# Nanobody design against a bacterial putative ATP-dependent zinc protease domain-containing protein

Target sequence: MSWRLLLLLSILLGSSQAQAVPNSPSPCQEKIIIQAVEPVVLLGKPQVKILARIDTGATLSSIDADLAQRLGFKTPIRQTTVRNAHGISHRQVVKIPFLIKGLKREAEFTLAERSQLDYEVLLGRTSLKGFLVDPGSVSQP

Starting nanobody, numbered sequentially along the chain: QVQLQESGGGLVQPGGSLRLSCAASGSIYPISIMGWYRQPPGKQREWVATINFGGFAKYADSVKGRFAISRDNAKNTVYLQMNDLKPEDTAVYYCNAKQRGKDSWGQGTQVTVSS

Here is the predicted structure of the unmutated complex.
């Protein structure tokens, strides 16, 4: 083999520089903007349209336990621990399919006592991936 | 500021029916939870029923099966159908609306169940 053939083979074997780095900038994705309060459709039995509080300060979503049960979200998939200033509490977790901005999602929701609050459903960060949150606005129903 | 106006109270015989209405005005935002509370003579205000935006209702045990709450979201109005009324249902009935961390209250309407 000629020295020129060995150099061309070395260049081909070492030419990983010709491969695009997988981190090429993605096209700017248009993200849907959601408000501090959003209508959602909980895909239970029956399905229900409800107003949800959007809370970027919460990791997990939460739902009123009685509402979840009445919609058929009855089977806990695990238990989680919530730490706060008053100690440790345990909450059951259910999976809930829902629509937000016409997009179908499924997320984990802690079951909580929310029956006397202004919002029975809170969407935390695990339900909010791919959205931009505008905290100063409220969606119209 | 949400303003709430109750109507439909009055005097009724035991076993009778009344329908309360409460119209909300002055809100530019959807009202998440609407409800009814009551204050019997000489007692503290107590919860009667709530209804969420999707129409799911909850009731105090003392009124289950006799009272029905409903809402019309287009009119921002909540209703309480009260059937099989008992003397123990005598109270001032208050409308409540919950949104954006605030409670709004009506002035109340008197319901009297007496023979």
């Amino acid at each position: 083999m000629s020295w020129r053939l060995l150099l061309l083979l070395s260049i081909l074997l070492g030419s990983s520089q010709a491969q695009a780095v997988p981190n090429s900038p993605s096209p700017c994705q248009e993200k849907i903007i959601i408000q501090a309060v959003e209508p959602v459709v909980l895909l239970g039995k029956p399905q229900v349209k409800i107003l949800a509080r959007i809370d970027t300060g919460a990791t997990l979503s939460s739902i009123d336990a009685d509402l979840a049960q009445r919609l058929g979200f009855k089977t806990p998939i695990r238990q989680t621990t919530v730490r706060n200033a008053h100690g440790i509490s345990h909450r059951q977790v259910v999976k809930i399919p829902f629509l937000i901005k016409g997009l179908k999602r499924e997320a984990e929701f802690t079951l909580a006592e929310r029956s006397q609050l202004d919002y029975e459903v809170l969407l935390g960060r695990t339900s909010l991936k791919g959205f931009l949150v505008d905290p100063g606005s409220v969606s119209q129903p | 500021q949400v303003q709430l106006q109750e109507s439909g109270g009055g005097l009724v015989q035991p076993g009778g029916s009344l329908r309360l209405s409460c119209a909300a005005s002055g809100s530019i935002y959807p009202i998440s939870i609407m409800g009814w509370y009551r204050q019997p003579p000489g007692k503290q205000r107590e919860w009667v029923a709530t209804i969420n935006f999707g129409g799911f209702a909850k009731y105090a045990d003392s009124v289950k099966g006799r009272f029905a709450i409903s809402r019309d979201n287009a009119k921002n109005t909540v209703y309480l159908q009260m059937n099989d009324l008992k003397p123990e249902d005598t109270a001032v009935y208050y409308c409540n609306a919950k949104q954006r961390g605030k409670d709004s209250w009506g002035q109340g309407t008197q319901v009297t169940v007496s023979s």

Nothing here has been tested in an assay, so all structures and effects on binding are computed predictions.

## F53Y/A57Y

In the binder's CDR2, F53 rests against target K49 and L51, and the backbone of A57 hydrogen-bonds to target R70. The variant ranks about level with the starting design, which remains the parent sequence, the best so far on which each step builds. Y53 touches target L51 and P141, and Y57 keeps the bond to R70. Both replacements seem tolerated, perhaps because one preserves a ring and the other sits where the backbone makes the contact.

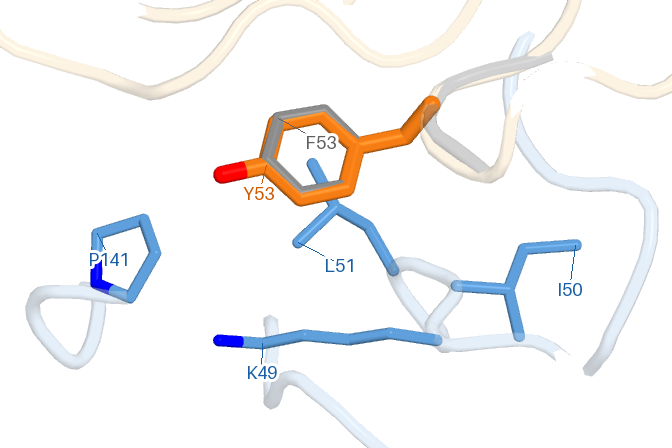
F53Y with the old side chain in gray, the new one in orange, and target K49, I50, L51 and P141 in blue. Dashes in these pictures mark polar contacts in a single prediction; a bond that most other predictions lack is treated as absent in the text.

## F56P/K98Y/G101S

F56 in CDR2 nestles among target P46, V48, L67, R70 and L71. In CDR3, K98 lies along target Q116 and D118, and the G101 backbone bonds to D118. This step ranks far lower and is dropped. The model cannot place the binder reliably. Proline would leave much of the F56 patch uncovered, though either CDR3 replacement may contribute.

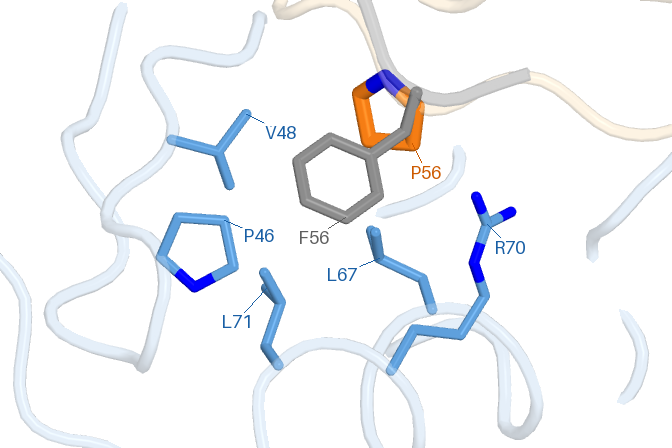
F56P laid onto the parent's pose, with target P46, V48, L67, R70 and L71.

## Y29W/I31V/S32Q

In CDR1, Y29 grazes target V138 and I31 grazes target L51. S32 meets target Y119 and hydrogen-bonds to the D118 backbone. Binding is predicted to be much weaker, so the parent sequence stays. No dependable pose emerges. Glutamine may be too long for the place serine occupies, but its effect is not isolated.

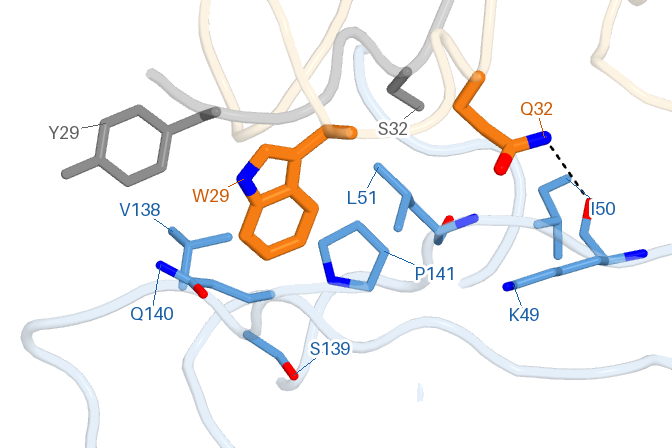
S32Q and Y29W near target K49, I50, L51 and V138 to P141.

## I31P/F56I/K58I

Binder I31 has only a marginal contact with target L51, while F56 covers the patch around target L67. K58 in CDR2 forms salt bridges with target D64 and D66. The variant ranks far worse and is discarded. Its placement is uncertain. Isoleucine can supply neither the broad ring at 56 nor the charge at 58, and proline may distort CDR1.

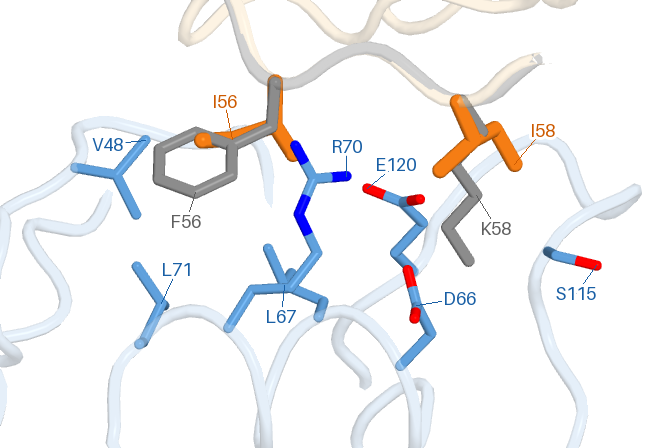
F56I and K58I laid onto the parent's pose, with target V48, D66, L67, R70, L71, S115 and E120.

## G54D/F56N/K58L

G54 in CDR2 makes a backbone-to-backbone hydrogen bond with target K49. F56 and K58 hold the target's hydrophobic and acidic patches respectively. A much lower ranking leaves the parent sequence in place. The binder has no credible pose, plausibly because a polar group now faces leucines and a nonpolar one faces aspartates.

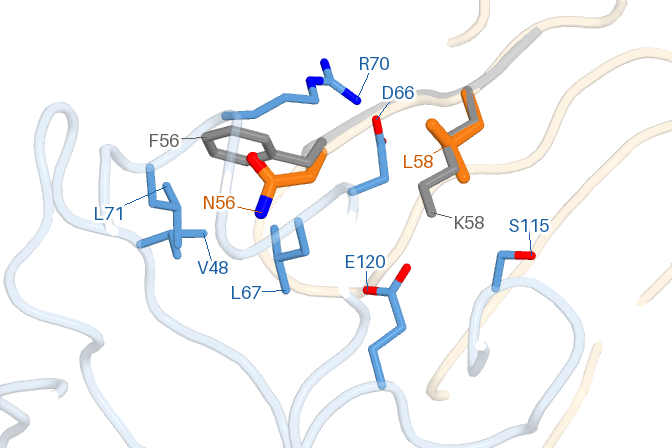
K58L and F56N laid onto the parent's pose, with target V48, D66, L67, R70, L71, S115 and E120.

## P30L/N52S

P30 in CDR1 brushes target L51, and N52 in CDR2 hydrogen-bonds to target E120. The pair ranks lower and is not kept. The binder docks differently: L30 lies against target V48 and I50 with a backbone bond to K49, while S52 meets target S115. The exposed leucine may favor this other, poorer arrangement.

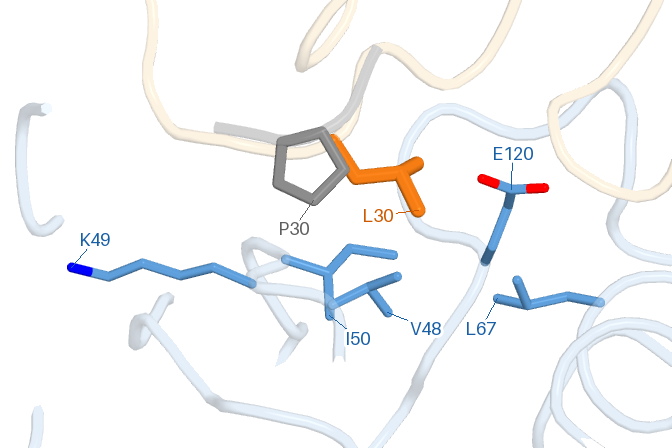
P30L with the old binder laid onto the new pose, beside target V48, K49, I50, L67 and E120.

## I31V/I33H/F53D

Binder I31 skims target L51, I33 in CDR1 presses against target D118 and E120, and F53 covers target K49 and L51. The variant is predicted to bind far more weakly and is set aside. No pose can be trusted. Aspartate is probably a poor partner for L51, and histidine may not fit the space isoleucine fills.

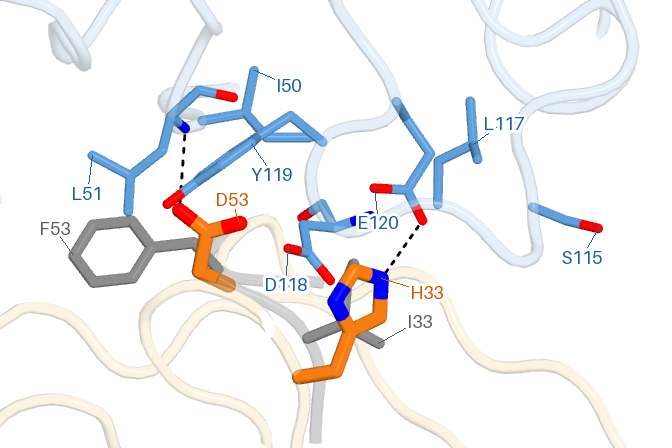
I33H and F53D with target I50, L51, S115 and L117 to E120.

## K58R/R100L

Binder K58 pairs with target D64 and D66. R100 in CDR3 touches target V138 and bonds through its backbone to target D118 and Y119. This variant ranks higher and becomes the parent sequence. R58 keeps both salt bridges and adds target E120, despite approaching the positive target R70. L100 retains the old contacts. Arginine's broad charged group may suit the acid cluster, and leucine the nonpolar V138, but their shares cannot be separated.

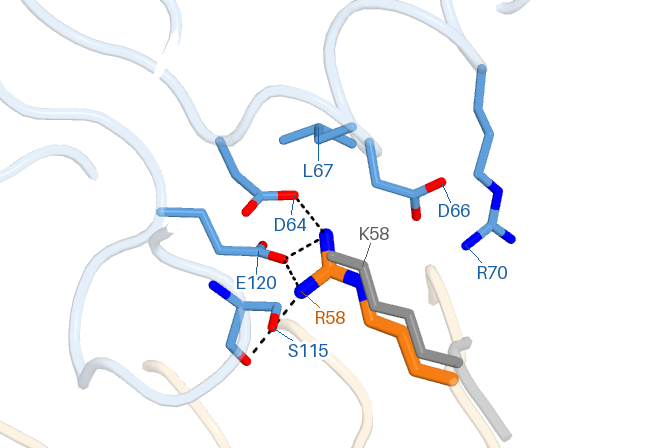
K58R among target D64, D66, L67, R70, S115 and E120.

## Y29F/F53L

In the new parent sequence, Y29 leans on target V138 and F53 on target L51. Replacing both ranks far worse, and neither change is retained. The model finds no convincing pose, although the changes are chemically mild. Position 53 may need a flat ring, though the lost hydroxyl at 29 could also matter.

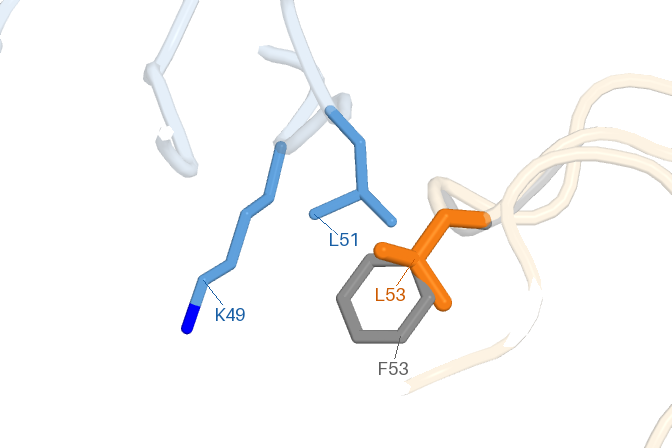
F53L laid onto the parent's pose, with target K49 and L51.

## S32N/I33A/F56Y

Binder S32 contacts target D118 and Y119, I33 contacts target D118 and E120, and F56 contacts target L67, R70 and L71. Predicted binding is much weaker, and the variant is dropped. N32 gains a hydrogen bond to target E120, but A33 touches only D118 and Y56 only R70. Bonds from binder Y37, A57 and L100 also vanish. The new bond apparently cannot make up for these losses.

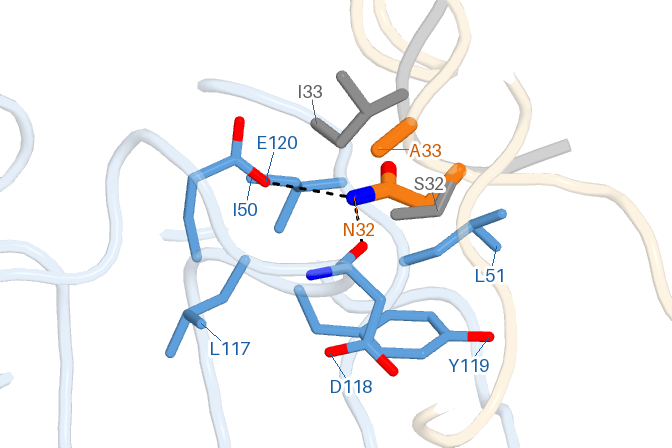
S32N and I33A beside target I50, L51 and L117 to E120.

## P30S/N52S/Q99R

Binder P30 is just within reach of target L51, N52 bonds to target E120, and Q99 in CDR3 grazes target D118 and Y119. The step ranks far below the parent sequence, which stands. S30 gains a backbone bond to Y119 and touches target V138, but S52 hardly reaches E120, R99 stays marginal, and binder L100 loses its backbone bond to D118. These modest shifts do not fully explain so large a drop.

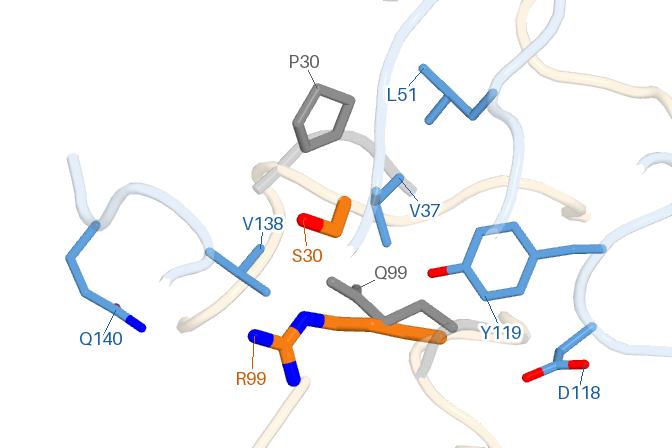
P30S and Q99R near target V37, L51, D118, Y119, V138 and Q140.

## S32G/N52G/F53Y

Binder S32 hydrogen-bonds to the target D118 backbone, N52 bonds to target E120, and F53 sits against target L51. The combination is predicted to bind more tightly and is the new parent sequence. Both glycines give up those bonds, and binder G54 loses its bond to target K49. However, Y53 spans target I50 and L51, binder P30 meets L51, and binder Y29 moves to target A36 and V37. Since F53Y brought no gain alongside A57Y, the glycines may help by letting the loops settle differently.

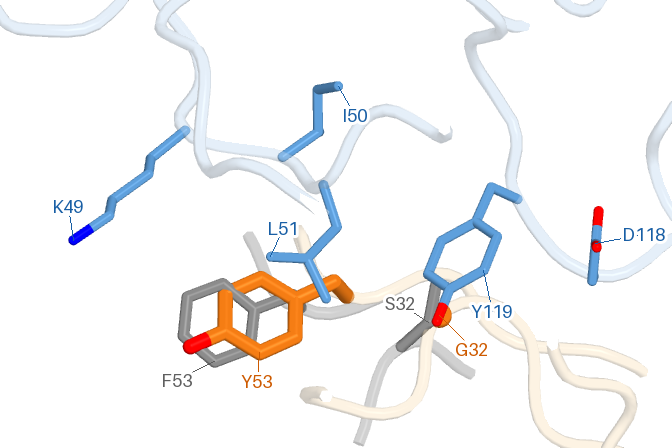
F53Y and S32G with target K49, I50, L51, D118 and Y119.

## Y53R/L100M

Binder Y53 covers target I50 and L51. L100 now touches target A36 and R53, with a backbone bond to target D118. The variant ranks much worse and is not adopted. It lacks a reliable pose. Arginine would replace the ring with a positive charge near target K49, a likely liability, although methionine's part is unknown.

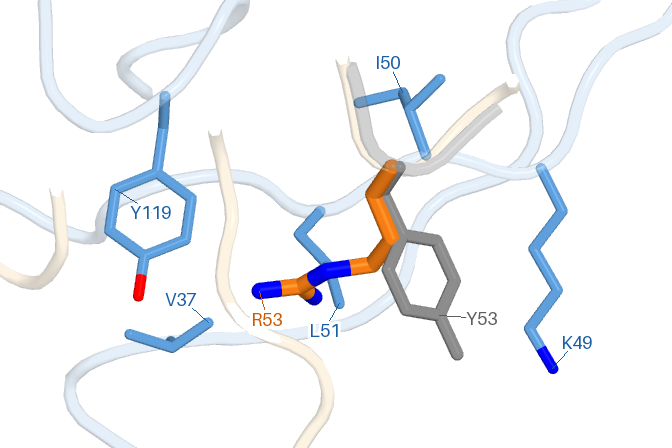
Y53R laid onto the parent's pose, with target V37, K49, I50, L51 and Y119.

## G32S/Y53F/Q99E

Binder G32 lightly touches target L51, D118 and Y119, Y53 rests on target I50 and L51, and Q99 now hydrogen-bonds to Y119. The result ranks lower, so the parent sequence is unchanged. S32 regains its bond to D118 and F53 still covers I50 and L51, but E99 and binder P30 lose their bonds to Y119. A negative charge near D118 may add to the cost.

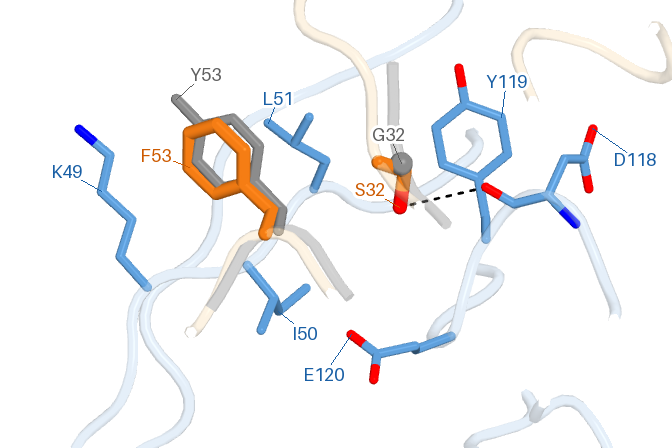
Y53F and G32S beside target K49, I50, L51, D118, Y119 and E120.

## G32L/G52N

Binder G32 sits at the edge of target L51, D118 and Y119, and G52 scarcely contacts target E120. The variant is predicted to bind much more weakly and is discarded. It cannot be placed with confidence. Asparagine at 52 was compatible with earlier parents, so crowding by L32 is the likelier cause.

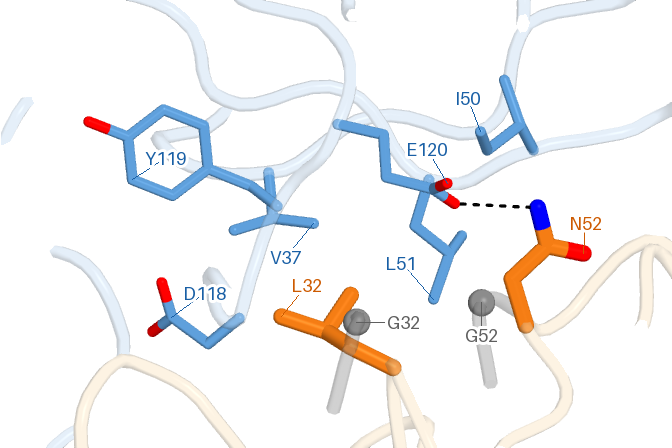
G32L and G52N near target V37, I50, L51, D118, Y119 and E120.

## Y29I/K98N/G101W

Binder Y29 contacts target A36 and V37. K98 runs along target Q116, L117 and D118, bonding to the Q116 backbone, and the G101 backbone bonds to D118. This step ranks worse and is not carried forward. I29 finds target V37 and V138, but N98 reaches only D118 and W101 makes no lasting contact. The looser CDR3 hold probably explains the decline.

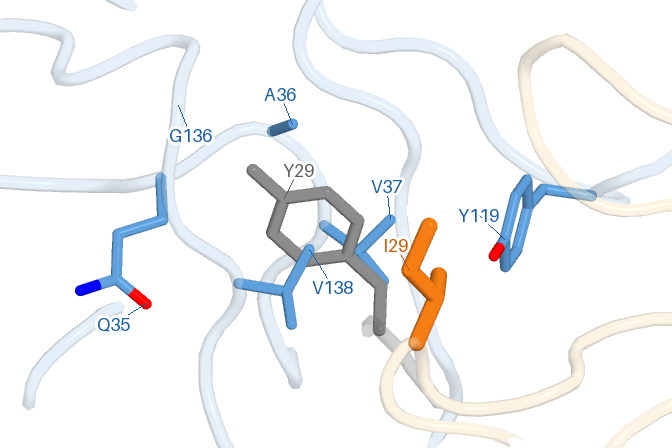
Y29I with target Q35, A36, V37, Y119, G136 and V138.

## Y29F/T50S/F56R

Binder Y29 lies against target A36 and V37, T50 in CDR2 bonds to the target S115 backbone, and F56 covers target V48, L67 and R70. The variant ranks far lower, and the parent sequence holds. F29 touches target A36 and V138, while S50 loses contact. R56 forms salt bridges with target D64, D66 and E120, but leaves V48 and sits near the like-charged R70. Those bridges seem a poor trade for the ring and the bond from T50.

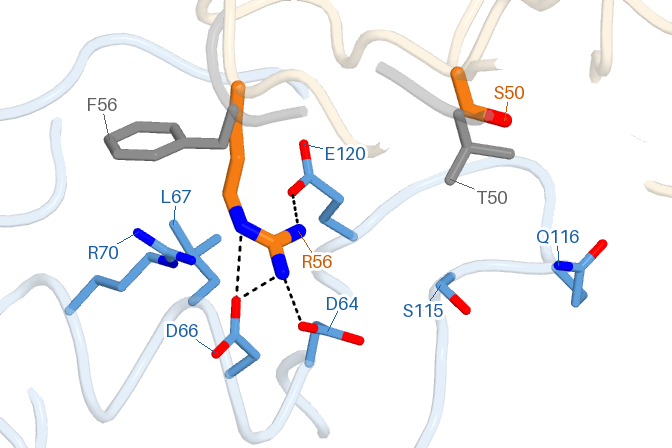
F56R and T50S among target D64, D66, L67, R70, S115, Q116 and E120.

## I28T/Y29S/P30G

In CDR1, I28 has no stable target contact and Y29 meets target A36 and V37. P30 touches target L51 and bonds through its backbone to target Y119. The variant ranks better and becomes the parent sequence. T28 remains free, S29 only grazes target S139, and G30 keeps the backbone bond. Elsewhere, binder F56 regains target L71, and L100 gains V37 and a backbone bond to Y119, while K98 and Q99 each lose a hydrogen bond. A slimmer CDR1 may let the other loops seat better, though no single replacement can be credited.

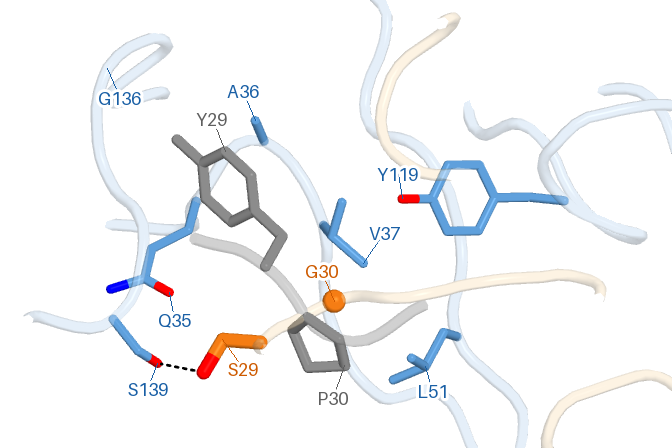
Y29S and P30G near target Q35, A36, V37, L51, Y119, G136 and S139.

## The resulting design

The best design overall carries I28T/Y29S/P30G/S32G/N52G/F53Y/K58R/R100L. It is predicted to bind far more tightly than the start, with a confidently modelled interface.

Final sequence: QVQLQESGGGLVQPGGSLRLSCAASGSTSGIGIMGWYRQPPGKQREWVATIGYGGFARYADSVKGRFAISRDNAKNTVYLQMNDLKPEDTAVYYCNAKQLGKDSWGQGTQVTVSS

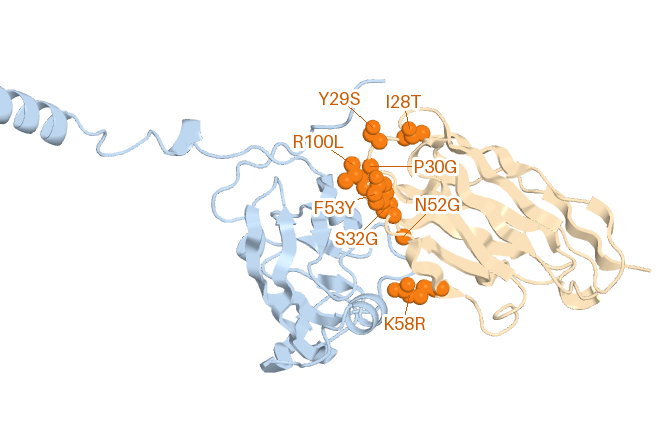
The final complex, with the target in pale blue, the binder in pale orange and side chains that differ from the start as orange spheres.

## What the predictions favor

In CDR2, the predictions favor phenylalanine at 56 against target V48, L67, R70 and L71, and tyrosine or phenylalanine at 53 over target K49 to L51. They also favor a positive residue at 58 facing target D64 and D66, with arginine in the best design.

The target loop around S115 to Y119 carries much of the remaining interface. It takes hydrogen bonds from binder Y37 and T50 and from the backbone at 30, 33, 100 and 101. Binder I33, W47 and K98 lie against it, while L100 offers a nonpolar side chain to target A36 and V37. Small residues at 29, 30, 32 and 52 are favored in the combinations kept.

The predictions argue against replacing F56, even with tyrosine, and against losing the ring at 53, removing the charge at 58 or putting anything larger than serine at 32. Each such change came with other replacements, so these are recurring patterns rather than isolated effects.